The target was a glutaredoxin domain-containing protein.

Target sequence: MKVEMYTLSTCPWCNKTKEFFKEKNIDFNYIDYDLADDEEKKRIIADMRQSAGQTSFPFVKIDDEVVVGYDIDKYEELIAKAS

Starting nanobody, numbered sequentially along the chain: QVQLVESGGGLVQAGGSLRLSCAASGNISYIHAMGWYRQTPGSQRELVATIFAEDNRFAGNTNYVDSVKGRFTISGDNAKNTVYLQMSSLKPEDTAVYYCNLELADYKRKYISLYWGQGTQVTVSS

Backbone model:
């Protein structure tokens, strides 16, 4: 199971999402969009528009599925599907 | 549509002061935060200061990068949806394009949407 997310350094829901995966002992990678360089920002925006049609955070990818926002029920659903 | 307009940049001598303004307009729902970032050519955009809001009111919770603490002050005007960055004791290393940002909260879906201004140049000569 691969977990990647785009976050904001100032976003409390992004921090709660990171805490959720940490508490589940699930490795994840993240990029704080607001701290990324211009090339990375352009890539992230393009990915978010193509995948979800909105530039909103946290933007969570679990394997091939995208969840926009802090949604524990959806995270647990996708984790169960992957196991 | 949301728009952010920065103003107040310019050329100033080291040790001088400037006040940046950022006015948000359009369909402004729930403001989570407004802030200032800065960027020099070839570098990442750096967070400078953030002011947080509750119930669309700037409640005084602020955060600063260490290099500007004691020199810069962020403040907000709720009636105008405007934030200010008062910059004092300016140094040549403060030279950058300063960008305002706006974070709007959706409490139902629990996400933040981010908007950026076009930037205002601050140049501090030695």
């Amino acid at each position: 199971m691969k977990v990647e997310m785009y976050t904001l350094s100032t976003c409390p829901w992004c921090n709660k999402t990171k805490e959720f995966f940490k508490e589940k002992n699930i490795d994840f990678n993240y990029i704080d969009y607001d701290l990324a360089d211009d090339e990375e920002k352009k890539r992230i925006i393009a990915d978010m528009r193509q995948s979800a049609g909105q530039t909103s955070f946290p933007f969570v990818k679990i394997d091939d599925e995208v969840v926009v926002g802090y949604d524990i029920d959806k995270y647990e659903e996708l984790i169960a599907k992957a196991s | 549509q949301v728009q952010l307009v920065e103003s107040g940049g310019g050329l100033v001598q080291a040790g001088g002061s400037l006040r940046l303004s950022c006015a948000a307009s359009g369909n402004i729902s729930y403001i989570h935060a407004m802030g200032w970032y800065r960027q020099t050519p070839g570098s990442q955009r750096e967070l400078v200061a953030t002011i947080f809001a509750e119930d669309n009111r700037f409640a005084g919770n602020t955060n600063y990068v260490d290099s500007v603490k004691g020199r810069f002050t962020i403040s907000g005007d709720n009636a105008k949806n405007t934030v200010y960055l008062q910059m004092s004791s300016l140094k040549p290393e403060d030279t950058a394009v300063y960008y305002c940002n706006l974070e709007l909260a959706d409490y139902k879906r629990k996400y933040i949407s981010l908007y950026w201004g076009q930037g205002t140049q601050v140049t501090v000569s030695s």

All structures and effects on binding were computed rather than measured.

## Design 1: Arg109Glu

Arg109, in the binder's CDR3, only grazed target Val68, Gly69 and Tyr70. Replacing it with glutamate was expected to leave affinity about the same, and the starting sequence remained the baseline. Glu109 was equally peripheral, which probably explained the tolerance for reversed charge.

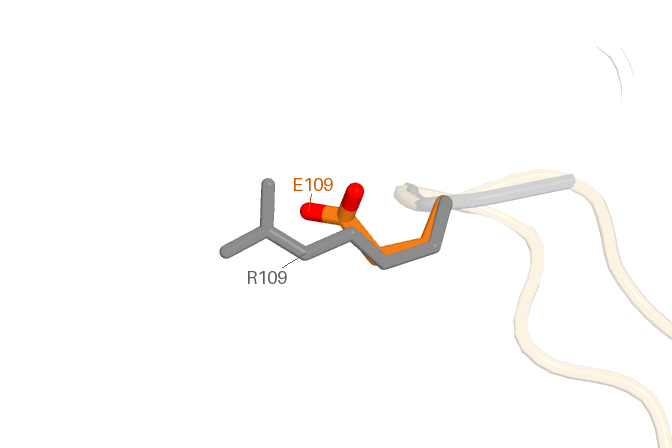
Arg109Glu, with the old side chain gray and the new one orange; target residues, blue in other close-ups, are too distant to appear. In every panel, a dashed line is a polar contact in that particular model; the discussion ignores those that don't recur across predictions.

## Design 2: Ile28Val

Ile28 in CDR1 had no lasting contact with the target. Shortening it to valine was expected to enhance affinity, and this design became the baseline. Val28 also stayed off the target. Elsewhere, binder Leu114 gained a backbone hydrogen bond with target Thr55, while binder His32 and Glu103 lost their hydrogen bonds to target Thr10. The effect may have been indirect; the contacts did not clearly explain it.

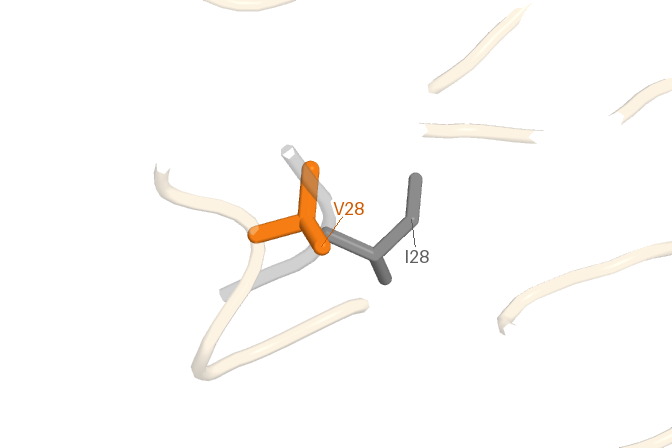
Ile28Val, with no target residue near enough to draw.

## Design 3: Ile112Val

Ile112 in CDR3 nestled against target Leu8, Cys11 and Trp13, and its backbone hydrogen-bonded to that of target Phe57. Valine here was expected to reduce affinity, so isoleucine stayed. Val112 kept the same partners, and binder His32 and Glu103 regained their bonds to target Thr10. Being a carbon smaller, valine probably filled the hydrophobic site less completely.

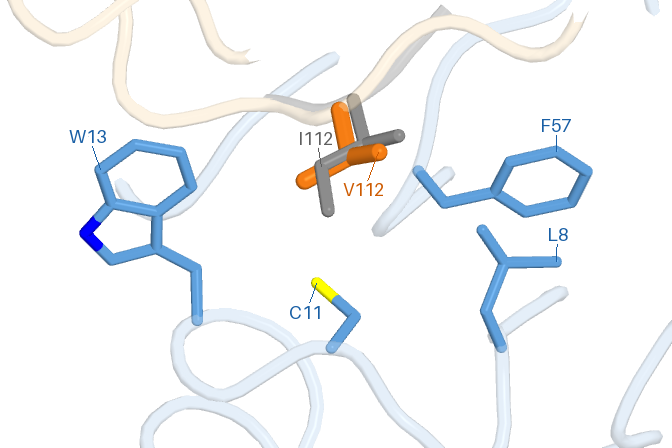
Ile112Val among target Leu8, Cys11, Trp13 and Phe57.

## Design 4: Arg109Glu and Leu114Gly

The charge reversal at peripheral Arg109 was paired with removal of the side chain of CDR3 Leu114, which lay against target Leu8, Tyr33 and Phe57 and bonded through its backbone to Thr55. The pair was expected to reduce affinity and was dropped. Gly114 held no stable contact, although binder His32 and Tyr37 gained some. Since Arg109Glu alone had been neutral, glycine was the likelier cause, through lost packing and perhaps a looser backbone.

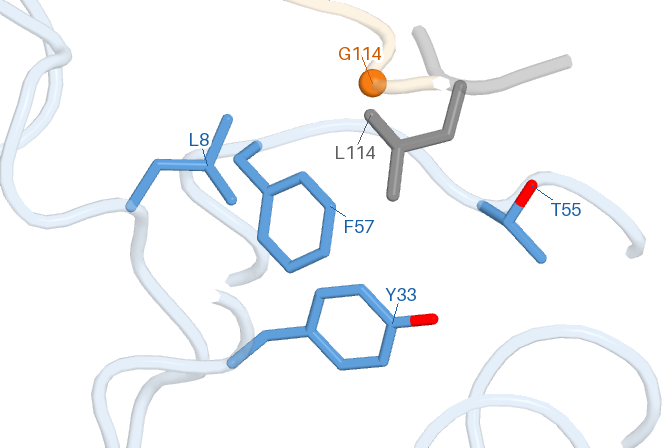
Leu114Gly beside target Leu8, Tyr33, Thr55 and Phe57.

## Design 5: Ile112Leu

Binder Ile112, seated against target Leu8, Cys11 and Trp13, was exchanged for its isomer. Reduced affinity was expected, and the baseline stood. Leu112 reached the same residues, but binder Leu114 lost its backbone pairing with target Thr55 and its contact with Phe57, and binder Tyr111 left target Gly69. Moving the branch point apparently disturbed the neighbouring loop, outweighing new contacts by binder His32 and Glu103.

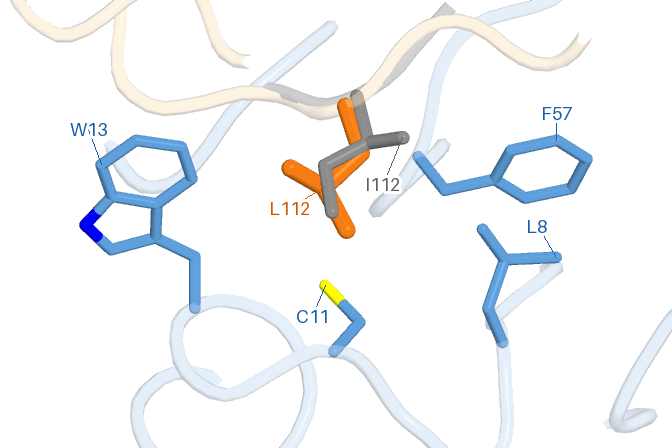
Ile112Leu with target Leu8, Cys11, Trp13 and Phe57.

## Design 6: Ala105Ile and Leu114Trp

Two CDR3 residues were enlarged: Ala105, which touched target Trp13, and Leu114, which touched target Leu8, Tyr33 and Phe57. Together the substitutions were expected to reduce affinity, and neither was kept. Ile105 still met Trp13, Trp114 added target Asp34, and binder Trp116 gained a hydrogen bond to target Tyr33. These added contacts did not explain the loss; crowding at either position was possible.

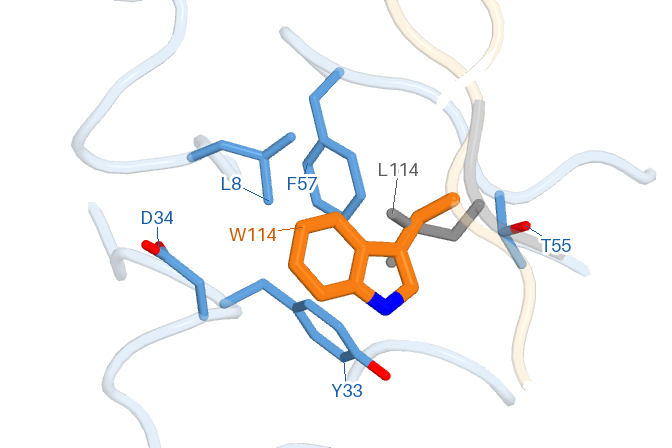
Leu114Trp against target Leu8, Tyr33, Asp34, Thr55 and Phe57.

## Design 7: Ile112Tyr

An aromatic ring replaced binder Ile112 at the patch formed by target Leu8, Cys11 and Trp13. This was expected to reduce affinity and was not adopted. Tyr112 traded target Leu8 for Pro12, while binder Leu114 lost its backbone pairing with target Thr55. The ring was probably too large to sit where isoleucine had.

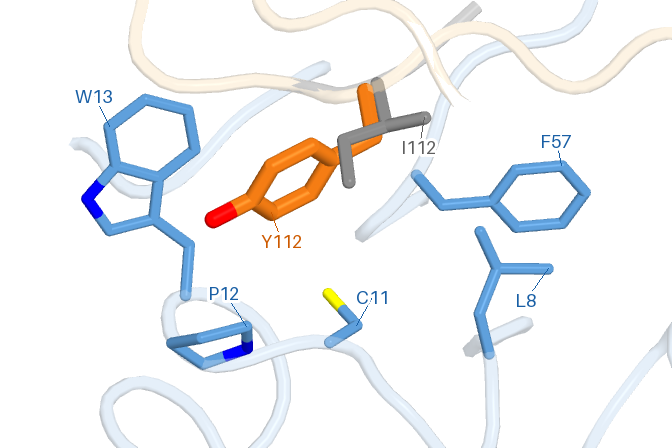
Ile112Tyr near target Leu8, Cys11, Pro12, Trp13 and Phe57.

## Design 8: Tyr107Ser and Ile112Leu

CDR3 Tyr107 and Ile112 both leaned on target Trp13, with Ile112 also meeting Leu8 and Cys11. Changing them to serine and leucine was expected to reduce affinity sharply, leaving the baseline in place. Both new residues retained their partners. Because Ile112Leu alone had cost less, Tyr107Ser likely added to the damage, serine offering the target's indole ring much less surface than tyrosine.

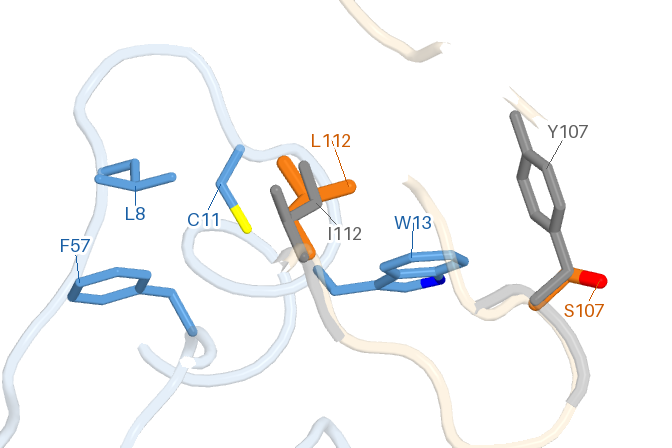
Ile112Leu and Tyr107Ser with target Leu8, Cys11, Trp13 and Phe57.

## Design 9: Asp55Tyr and Tyr111Lys

Asp55 in CDR2 made no persistent contact, whereas CDR3 Tyr111 hydrogen-bonded to target Gln54 and rested on Ser56, Val68 and Gly69. The two substitutions were expected to enhance affinity, and both entered the baseline. Tyr55 remained unengaged, and Lys111 kept only Gln54 and Ser56. The contacts offered no clear reason for the gain, and neither substitution could be credited separately.

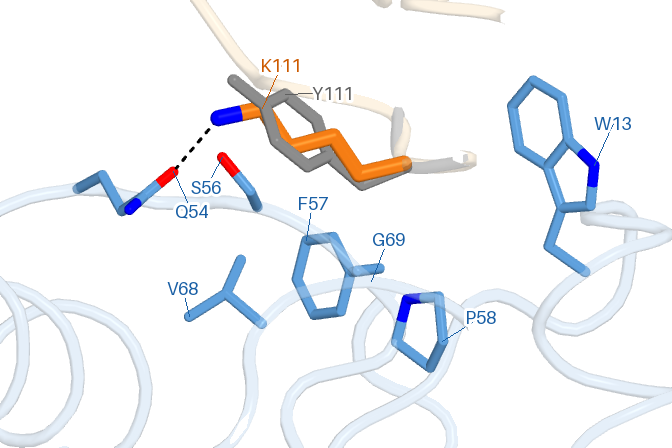
Tyr111Lys with target residues including Gln54, Ser56, Val68 and Gly69.

## Design 10: Glu103Phe

In the baseline, CDR3 Glu103 merely brushed target Leu8 and Thr10. Phenylalanine was expected to enhance affinity and was carried forward. Its ring settled against target Leu8 and Tyr33, a largely nonpolar surface that probably suited it better than a carboxylate. Binder His32 and Gln44 also picked up target Thr10 and Glu39, respectively, while binder Leu114 lost target Phe57.

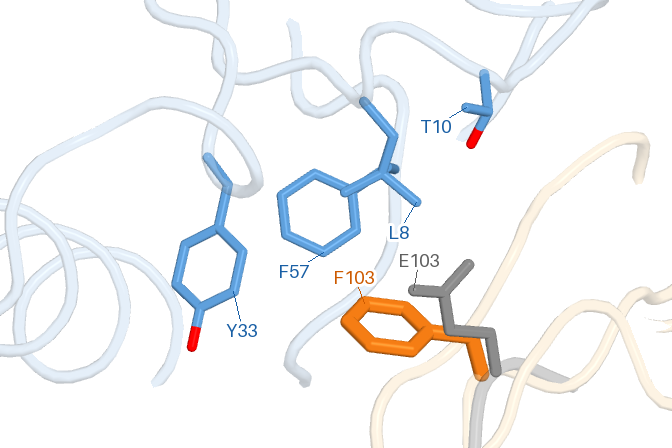
Glu103Phe beside target Leu8, Thr10, Tyr33 and Phe57.

## Design 11: Leu114Arg

Binder Leu114 now lay on target Tyr33, with its backbone bonded to Thr55. With arginine there, a large reduction in affinity was expected, so leucine was retained. Arg114 reached target Tyr33 and Ile45 and kept the backbone pairing, but came close to target Arg49. Repulsion between the positive charges was a likely cause.

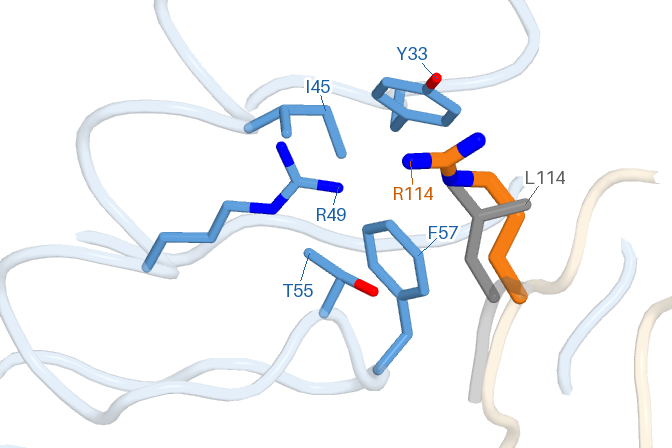
Leu114Arg near target Tyr33, Ile45, Arg49, Thr55 and Phe57.

## Design 12: Phe52Arg and Lys111Val

CDR2 Phe52 touched target Thr10, while CDR3 Lys111 hydrogen-bonded to target Gln54 and touched Ser56. Replacing both was expected to enhance affinity, giving a new baseline. Arg52 stayed on Thr10, and Val111 packed against target Val68 and Gly69. Binder Arg109 took over the bond to Gln54, and framework Tyr37 gained one to target Lys41. The nonpolar packing and new bonds may have helped, though the substitutions' effects were not separated.

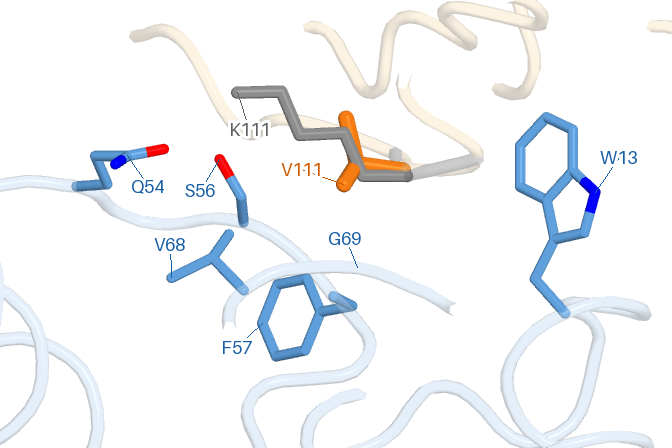
Lys111Val with target residues including Gln54, Ser56, Val68 and Gly69.

## Design 13: Val111Ile

Binder Val111, resting on target Val68 and Gly69, was lengthened by a carbon. Little change in affinity was expected, and valine stayed. Ile111 touched target Ser56 and Val68, while binder Arg109 lost its bond to target Gln54. The position seemed to accommodate either branched side chain.

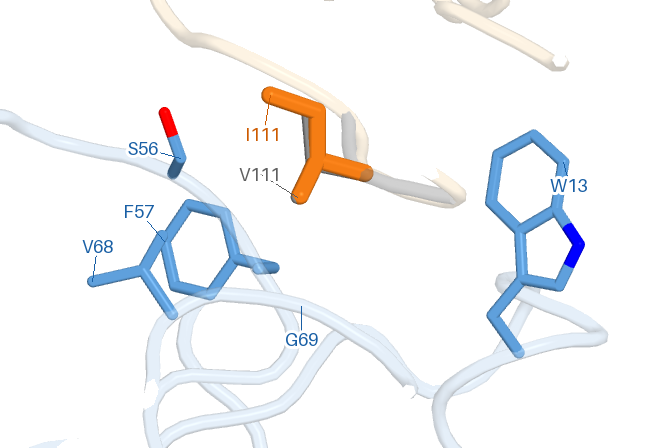
Val111Ile beside target Trp13, Ser56, Phe57, Val68 and Gly69.

## Design 14: Ile112Pro and Leu114Ile

Binder Ile112 contacted target Leu8, Cys11 and Trp13, and binder Leu114 contacted target Tyr33 and Ile45; their backbones paired with target Phe57 and Thr55, respectively. The double substitution was expected to reduce affinity greatly and was discarded. The complex could not be modelled reliably, so its contacts were unknown. Proline lacks an amide hydrogen and might have broken the Phe57 pairing, but Leu114Ile could also have contributed.

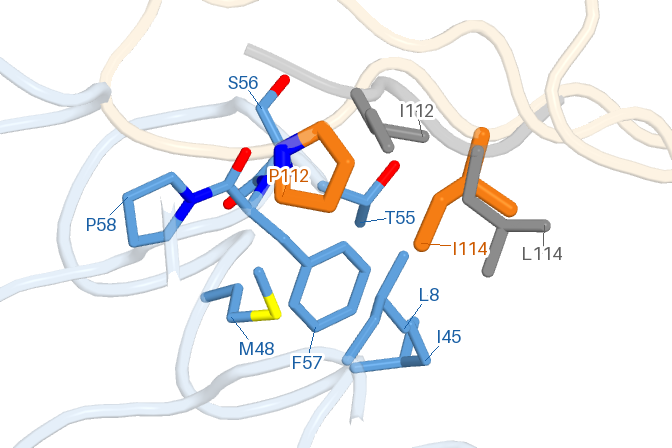
Ile112Pro and Leu114Ile laid onto the baseline's pose, with target residues including Leu8, Ile45, Thr55 and Phe57.

## Design 15: Phe103Trp

Binder Phe103 sat against target Leu8 and Tyr33. The larger tryptophan was expected to reduce affinity and was not kept. Trp103 additionally reached target Phe57, but binder Leu114 lost target Tyr33, and binder Tyr37 lost its bond to target Lys41. The indole may have gained its room at its neighbours' expense.

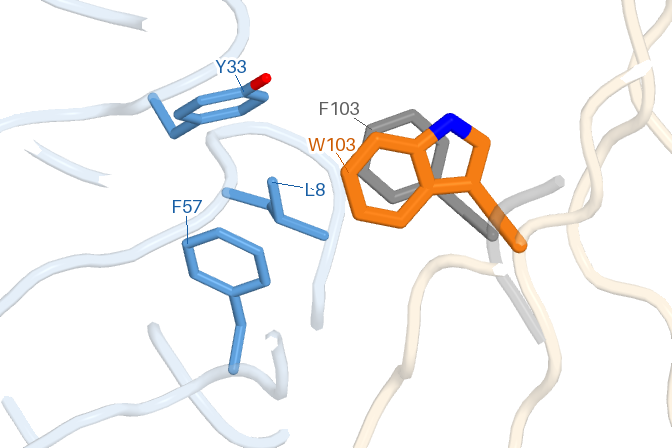
Phe103Trp against target Leu8, Tyr33 and Phe57.

## Design 16: Lys110Ser and Leu114Pro

CDR3 Lys110 lay along target Trp13 and Tyr70, pairing with the latter's backbone, while binder Leu114 engaged target Tyr33, Ile45 and Thr55. With both replaced, affinity was expected to hold roughly steady, and the baseline was unchanged. Ser110 preserved lysine's contacts. Pro114 lost the Thr55 bonds but packed against target Tyr33 and Phe57, and framework Gln44 gained contacts with target Asp37 and Asp38. These interactions may have offset the loss.

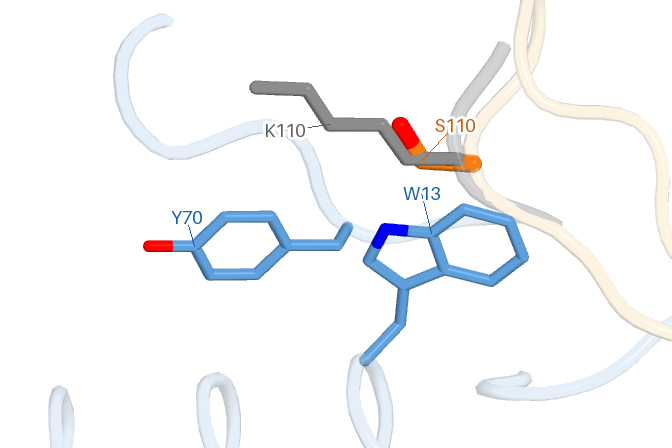
Lys110Ser beside target Trp13 and Tyr70.

## Design 17: Lys110Ile and Ile112Gln

Binder Lys110, on target Trp13 and Tyr70, became nonpolar, while binder Ile112, on target Leu8, Cys11 and Trp13, became polar. A steep reduction in affinity was expected, and neither substitution advanced. Both positions kept their partners, but binder His32 and Arg52 lost packing with target Thr10, and binder Tyr37 lost target Lys41. Burying glutamine's amide in a hydrophobic site was a plausible cause, though Lys110Ile could not be excluded.

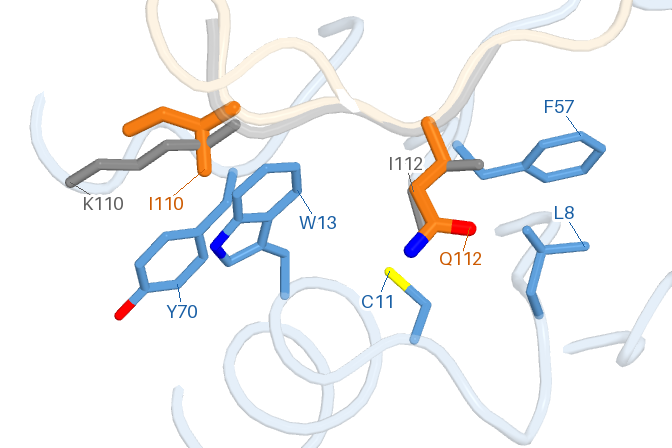
Ile112Gln and Lys110Ile with target Leu8, Cys11, Trp13, Phe57 and Tyr70.

## Design 18: Leu114Ala

Binder Leu114, packed against target Tyr33 and Ile45, was trimmed to alanine. This was expected to reduce affinity markedly, so leucine remained. Ala114 kept the backbone bonds to target Thr55 but lost the packing, and binder Tyr37 lost its bond to target Lys41. Backbone bonding alone appeared insufficient here.

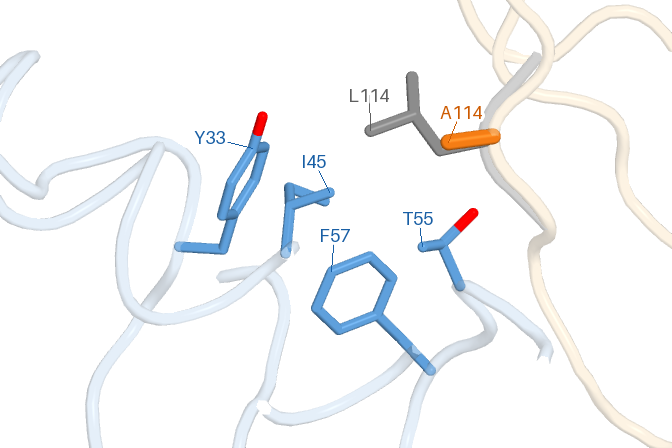
Leu114Ala near target Tyr33, Ile45, Thr55 and Phe57.

## The resulting binder

Design 12 was the best overall, with predicted affinity far above that of the starting nanobody. It carried Ile28Val, Phe52Arg, Asp55Tyr, Glu103Phe and Tyr111Val, and its interface was modelled with confidence.

Final sequence: QVQLVESGGGLVQAGGSLRLSCAASGNVSYIHAMGWYRQTPGSQRELVATIRAEYNRFAGNTNYVDSVKGRFTISGDNAKNTVYLQMSSLKPEDTAVYYCNLFLADYKRKVISLYWGQGTQVTVSS

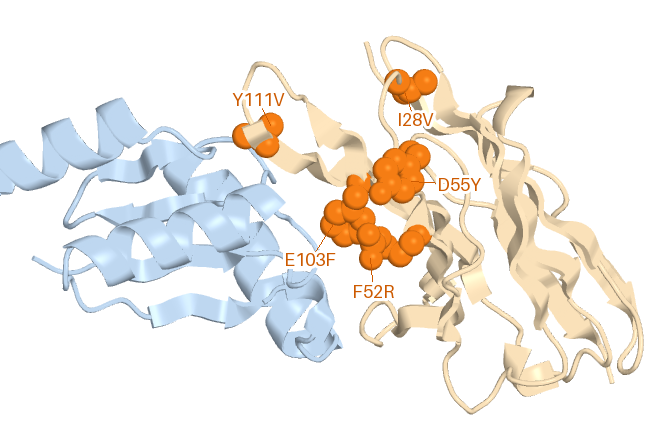
The final complex, with the target pale blue, the binder pale orange and side chains that differ from the start as orange spheres.

The predictions favored an interface carried by CDR3, with the backbones of binder residues 110, 112 and 114 paired to target Tyr70, Phe57 and Thr55. Position 112 preferred isoleucine against target Leu8, Cys11 and Trp13. Position 114 favored a medium-sized nonpolar side chain on target Tyr33: leucine, although proline was tolerated alongside Lys110Ser. Phenylalanine suited position 103, and binder Tyr107 appeared worth keeping against target Trp13. Position 111 accepted valine or isoleucine, while the benefit of binder Val28 remained unexplained and Arg52 and Tyr55 were never assessed alone.

The predictions argued against changing size, branching or polarity at 112, placing a tiny side chain at 114 or a positive one near target Arg49, and enlarging 103 to tryptophan. At these positions, they favored a close nonpolar fit over simply reaching more target residues.